Scientist: The binder covers a sheet face and an adjoining helical stretch of the UPF0298 protein BLi01717/BL02989 from Bacillus licheniformis.

The target sequence is MEIRRQGLIVWLHSLKQAKMLRKFGNVHYVSKRLKYVVVYCNMEDAERIIAKIRSYSFVKQVDLSYKPFLKMEFESKQDKAKEYDYKAGL

The starting minibinder, our first template, is SGEPEMLLKLFKELIRRKMSGKDAKTLISIIDKAEAEAEKLKKTKSVDEIEDELWDIMMDEAEKYFDGRKAENMVITGIEIIIDMLRAEAQ

A model of the two together, with the target as the first chain:
Amino acid sequence: MEIRRQGLIVWLHSLKQAKMLRKFGNVHYVSKRLKYVVVYCNMEDAERIIAKIRSYSFVKQVDLSYKPFLKMEFESKQDKAKEYDYKAGL
Amino acid sequence: SGEPEMLLKLFKELIRRKMSGKDAKTLISIIDKAEAEAEKLKKTKSVDEIEDELWDIMMDEAEKYFDGRKAENMVITGIEIIIDMLRAEAQ
Repeated sequence: MEIRRQGLIVWLHSLKQAKMLRKFGNVHYVSKRLKYVVVYCNMEDAERIIAKIRSYSFVKQVDLSYKPFLKMEFESKQDKAKEYDYKAGL
Repeated sequence: SGEPEMLLKLFKELIRRKMSGKDAKTLISIIDKAEAEAEKLKKTKSVDEIEDELWDIMMDEAEKYFDGRKAENMVITGIEIIIDMLRAEAQ
């Protein structure tokens, strides 16, 4: 049911075109001081959207949130816990 | 489930391993404040209203202490997990 989303941190050379990023997803935060925008896009479109955003001359860098990495680590720990429980329970 | 709670615990462990002691302490303090604020807001506000406020609260607080890409990403990741916890509780 839930649509999976990818959080993007878009670092800018200039804020002048920051509003253009609204067409890629939900903008949750704009840092005027540090010149970045937090944009939440559909995971299914994330690779295409990241590539498009990186192509703009006003964009300095695009970073991805670490949540998918943490989910992978959580799943690995569950597998180890099941392995340990299996050995201990026998 | 408890997946969001476990992710938050893992994330705090990651912060402690990957950041200096000072930066780790500050980041965890910001996340703890966000959890406490979310708990207060649940009494009178919807999850969507809390989400909007948490983005502003946590990112404004983080900007007082951090300028770097790594720290800002850590705060953003923390927000995502806390919002996941709120949405799981509201169901």

Colleague: All structures and outcomes here are predictions, with no measured affinities behind them. A variant that outranks the template replaces it.

Scientist: Take binder Glu63 to Asp, Arg69 to Ser, Met74 to Ile and Glu80 to Phe. The originals touch target Ser31, Asp63, Tyr66 and Tyr40, respectively.

Colleague: The variant ranks worse. Ser69 loses the salt bridge to target Asp63, and Phe80 cannot hydrogen-bond to target Tyr40 and Ser65. Either loss may contribute.

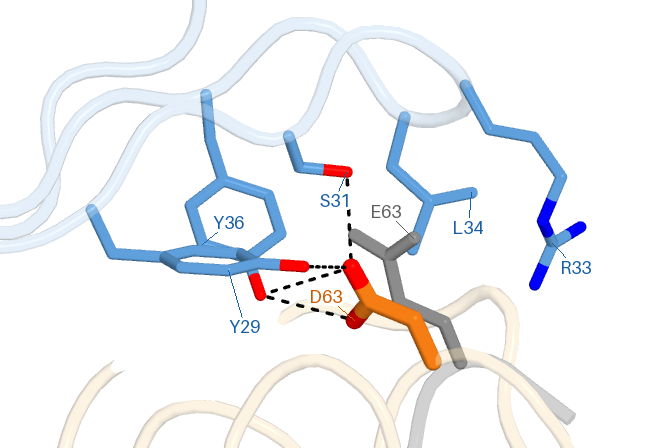
Binder Glu63 to Asp, old side chain gray and new orange, with target Tyr29, Ser31, Arg33, Leu34 and Tyr36 in blue. Each close-up shows one of several predicted models, with close polar atoms joined by dashes; a bond that most other predictions lack is treated as absent in the text.

Scientist: What about Met6 to Lys and Met59 to Ile? Met6 rests on target Phe74, and Met59 on target Tyr29 and Tyr36.

Colleague: The calculation disfavors it. Lys6 still meets Phe74, but Ile59 reaches only Tyr29. A shorter, branched side chain may fit these rings less well.

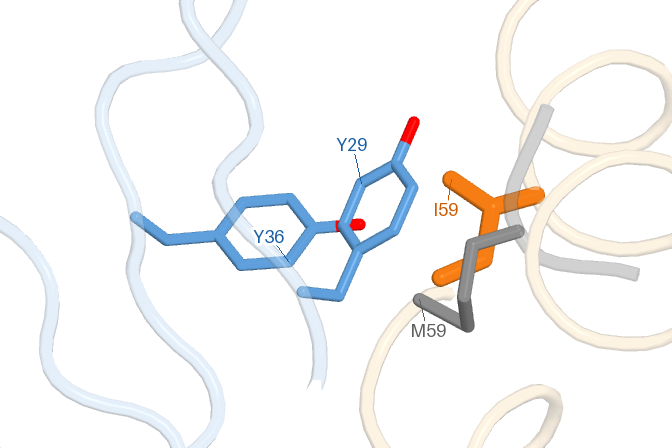
Binder Met59 to Ile, with target Tyr29 and Tyr36.

Scientist: And Glu3 to Met with Glu63 to Met? Glu3 pairs with target Lys71, while Glu63 hydrogen-bonds to target Ser31 and Tyr36.

Colleague: It ranks about the same, so the template stays. The binder shifts, with Met3 against target Lys71 and Phe74, and Met63 against target Trp11. New hydrogen bonds elsewhere may offset those lost.

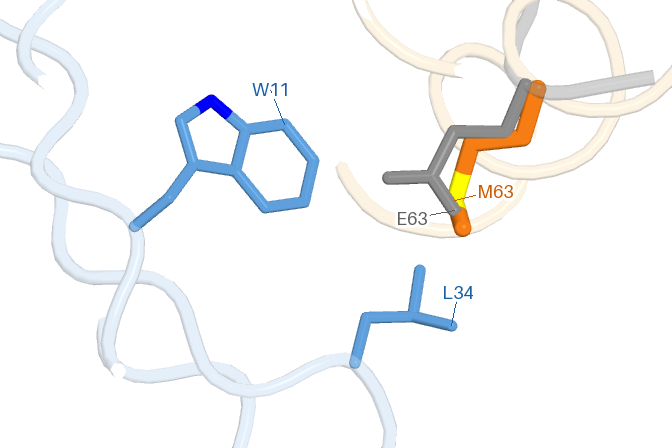
Binder Glu63 to Met near target Trp11 and Leu34, with the old binder overlaid on the new pose.

Scientist: Consider Met6 to Glu, beside target Phe74, and Trp55 to Phe, where the indole lies against target His28, Val38 and Tyr40.

Colleague: This ranks better and becomes the template. Both positions keep their partners, while binder Glu51 gains a salt bridge to target Arg5 and binder Asp52 a hydrogen bond to His28. The smaller ring may let the binder's third helix settle against the sheet, though neither mutation is tested alone.

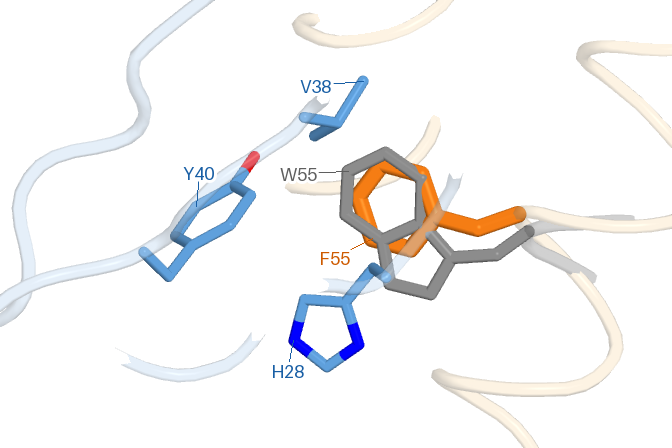
Binder Trp55 to Phe, with target His28, Val38 and Tyr40.

Scientist: How about Glu51 to Asp, Phe55 to Ser, Met59 to Tyr and Arg69 to His? Their target partners include Arg5, Val38, Tyr29 and Asp63, respectively.

Colleague: That is inferior by the score. The binder repositions, Ser55 moves to target Tyr29 and Tyr36, and the Arg5 and Asp63 salt bridges go. Serine probably cannot fill the ring's place, but the causes are entangled.

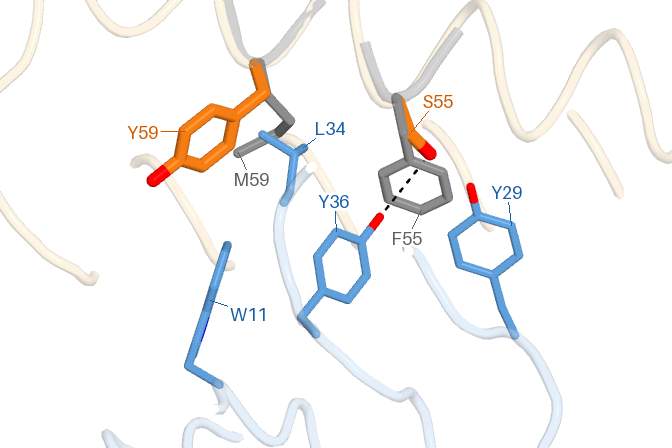
Binder Phe55 to Ser and Met59 to Tyr near target Trp11, Tyr29, Leu34 and Tyr36, with the old binder overlaid.

Scientist: Now take Glu63 to Gln and Glu72 to Gly. Both glutamates hydrogen-bond to target Tyr36, and Glu72 also touches target Trp11.

Colleague: The calculation favors it, and both mutations join the template. Gln63 touches only target Leu34, and Gly72 grazes target Ile9 and Asp63. These sparser contacts don't explain the gain, though removing a charge beside Trp11 might help.

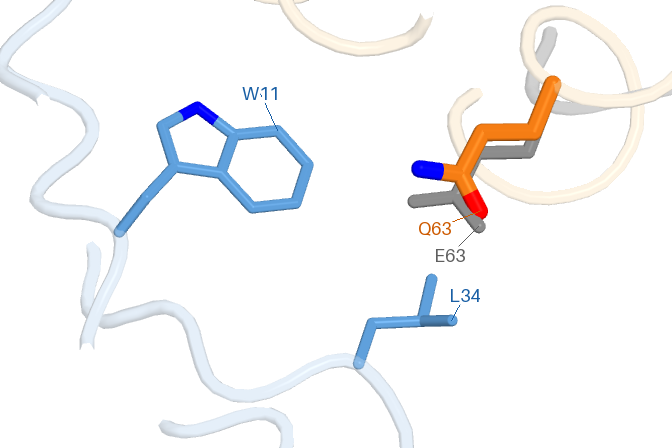
Binder Glu63 to Gln near target Trp11 and Leu34, with the old binder overlaid.

Scientist: What of Gln63 to Glu with Asp67 to Ser? Gln63 touches target Leu34, and Asp67, in a loop, has no stable partner.

Colleague: It ranks far worse. Glu63 regains its bonds to target Ser31, Arg33 and Tyr36, and Ser67 meets Leu34, while binder Glu51 loses hydrogen bonds to target His28 and Tyr40. That trade doesn't clearly explain so large a drop.

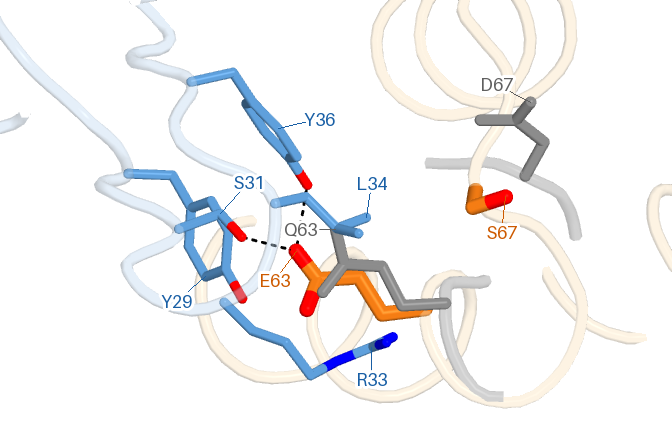
Binder Gln63 to Glu and Asp67 to Ser near target Ser31, Arg33, Leu34 and Tyr36, with the old binder overlaid.

Scientist: Consider Glu5 to Lys, Asp56 to Leu, Met74 to Leu and Ile76 to Val. Glu5 has no lasting contact, Asp56 pairs with target Arg33, Met74 meets target Tyr66, and Ile76 nestles against target Gly7, Leu8, Ile9 and Ser65.

Colleague: The calculation strongly disfavors this variant. Leu56 forfeits the salt bridge, and Val76 reaches only Ile9. Lost charge pairing and looser packing are both plausible causes.

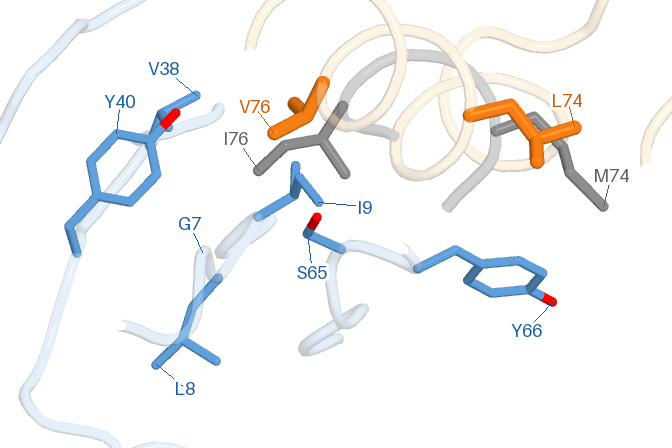
Binder Ile76 to Val and Met74 to Leu, with target Gly7, Leu8, Ile9, Ser65 and Tyr66.

Scientist: And Glu6 to Phe, Lys18 to Phe, Gly72 to Arg and Met74 to Asn? Lys18 has no regular partner, while the others sit by target Phe74, Ile9 and Tyr66, respectively.

Colleague: It is far inferior by the score. Phe6 touches target Phe74 and Lys77, Arg72 meets target Trp11, and Asn74 stays on Tyr66. Polar groups at 72 and 74 may suit those rings poorly, and Phe18 adds hydrophobic surface without engaging the target.

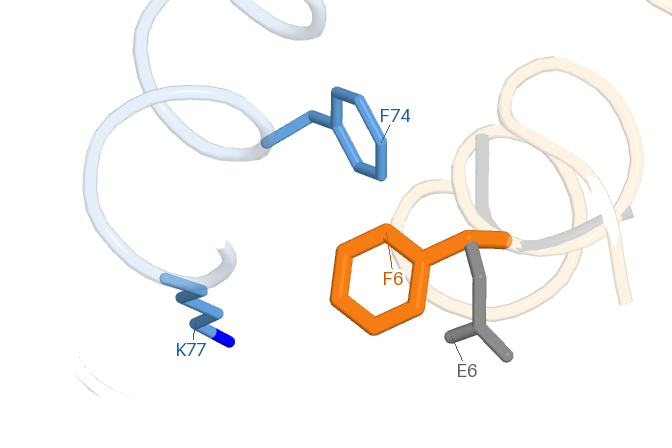
Binder Glu6 to Phe, with target Phe74 and Lys77.

Scientist: In the first helix, what about Leu7 to Arg and Leu14 to Met? Both touch target Leu70, with Leu7 also on target Phe74 and Leu14 on target Tyr66.

Colleague: This ranks far worse. No reliable binding pose emerges, so new contacts cannot be assigned. A charge entering this hydrophobic patch is the likely problem, although Met14 may contribute.

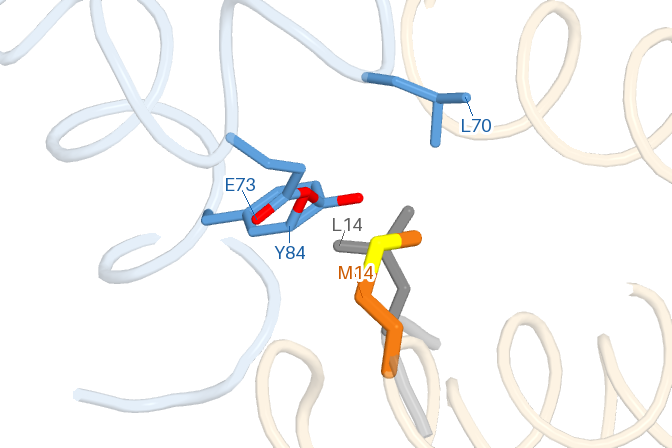
Binder Leu14 to Met near target Leu70, Glu73 and Tyr84, with the old binder overlaid.

Scientist: Take Gly72 to Met and Asp84 to Tyr. Gly72 only brushes the target, while Asp84 pairs with target Lys67.

Colleague: The calculation slightly disfavors it. Met72 reaches target Trp11 and Tyr36, while Tyr84 trades the salt bridge for a hydrogen bond to target Lys71. That loss may outweigh the added packing.

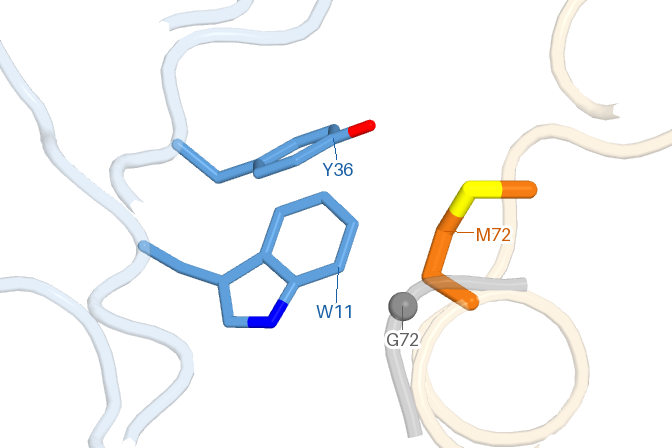
Binder Gly72 to Met near target Trp11 and Tyr36, with the old binder overlaid.

Scientist: How about Glu6 to Met, Phe11 to Leu, Gln63 to Glu and Gly72 to Ile? They sit by target Phe74, Leu70, Leu34 and Ile9, respectively.

Colleague: It is superior by the score and becomes the template. Met6 and Leu11 keep those partners, Ile72 covers target Trp11 and Tyr36, and Glu63 bonds to target Ser31, Arg33 and Tyr36. Nonpolar packing beside a polar network may help, but Glu63 also appears in a far worse variant, so credit goes to the combination.

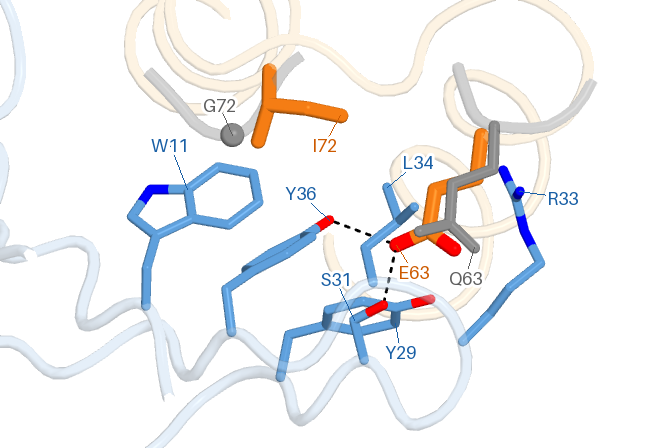
Binder Gln63 to Glu and Gly72 to Ile near target Trp11, Ser31, Arg33 and Tyr36, with the old binder overlaid.

Scientist: What of Glu13 to Phe, Phe66 to Gln, Arg69 to Tyr and Glu80 to Asn? Glu13 and Arg69 pair with target Lys77 and Asp63, Phe66 skims target Arg33 and Leu34, and Glu80 bonds to target Tyr40 and Ser65.

Colleague: It ranks far worse. Both salt bridges vanish, as do Glu80's hydrogen bonds. Tyr69 bonds to target Lys60 and Gln61, and Asn80 to target Lys67, apparently too little compensation.

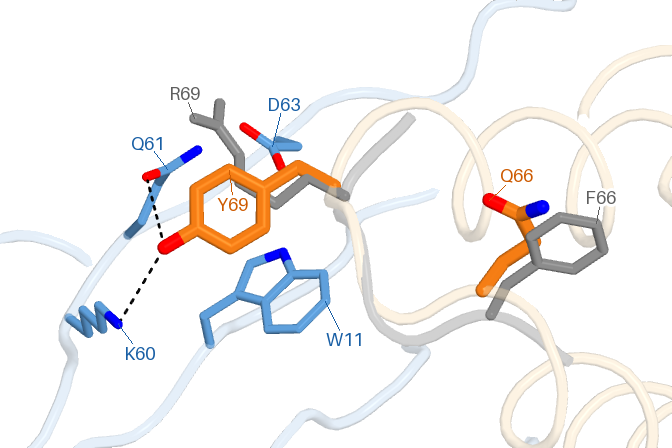
Binder Arg69 to Tyr and Phe66 to Gln, with target Trp11, Lys60, Gln61 and Asp63.

Scientist: And Glu51 to Gly with Asp52 to Tyr? Both contact target His28, and Glu51 pairs with target Arg5.

Colleague: The ranking is essentially unchanged, and the template stays. Tyr52 lies against His28, and binder Arg87 pairs with target Glu2 instead of crowding the like-charged Arg5, perhaps balancing the lost bonds.

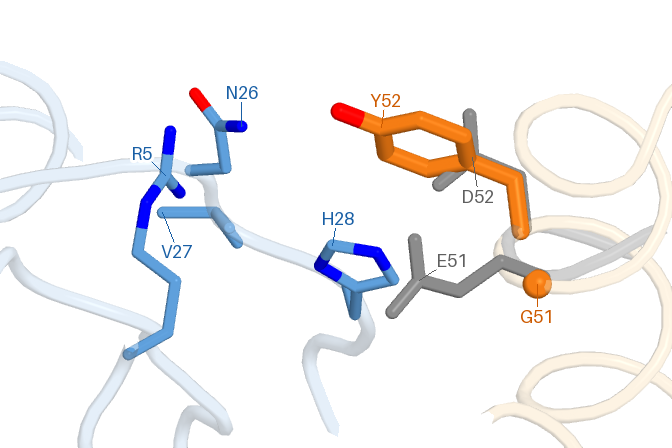
Binder Asp52 to Tyr and Glu51 to Gly, with target Arg5, Asn26, Val27 and His28.

Scientist: Which design leads overall?

Colleague: The one carrying Phe11 to Leu, Trp55 to Phe and Glu72 to Ile ranks far better than the start, with a confidently predicted interface. Its sequence is SGEPEMLLKLLKELIRRKMSGKDAKTLISIIDKAEAEAEKLKKTKSVDEIEDELFDIMMDEAEKYFDGRKAINMVITGIEIIIDMLRAEAQ

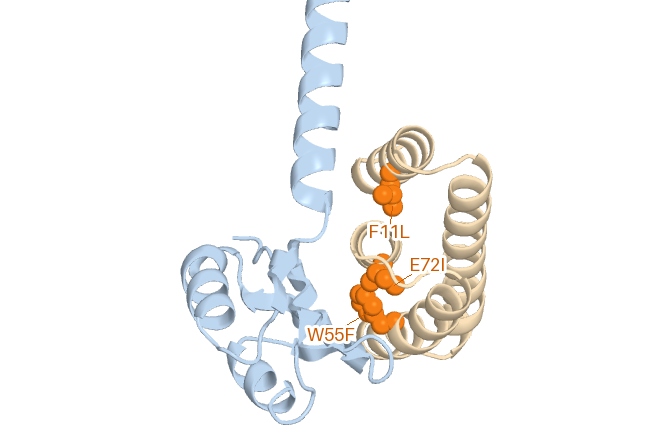
The final complex, target pale blue and binder pale orange, with side chains that differ from the start as orange spheres.

Scientist: What does this target want from a binder?

Colleague: The predictions favor a hydrophobic center with polar partners around it, though the grouped mutations leave individual roles inferred. Binder Leu7, Leu11, Leu14 and Met74 cover the target's helical patch around Tyr66, Leu70 and Phe74. On the sheet, an aromatic Phe55 and aliphatic Ile72 and Ile76 suit target Tyr40, Val38, Trp11 and Ile9.

Around that center, the calculation favors binder Glu13, Arg69 and Asp84 opposite target Lys77, Asp63 and Lys67, with binder Glu80 bonding to target Tyr40 and Ser65. Binder positions 6, 51, 52 and 63 appear more adaptable, depending on their neighbors. The predictions argue against a charge at 7 or 72, serine at 55, a smaller side chain at 76, or giving up the charge pairs at 13, 69 and 84.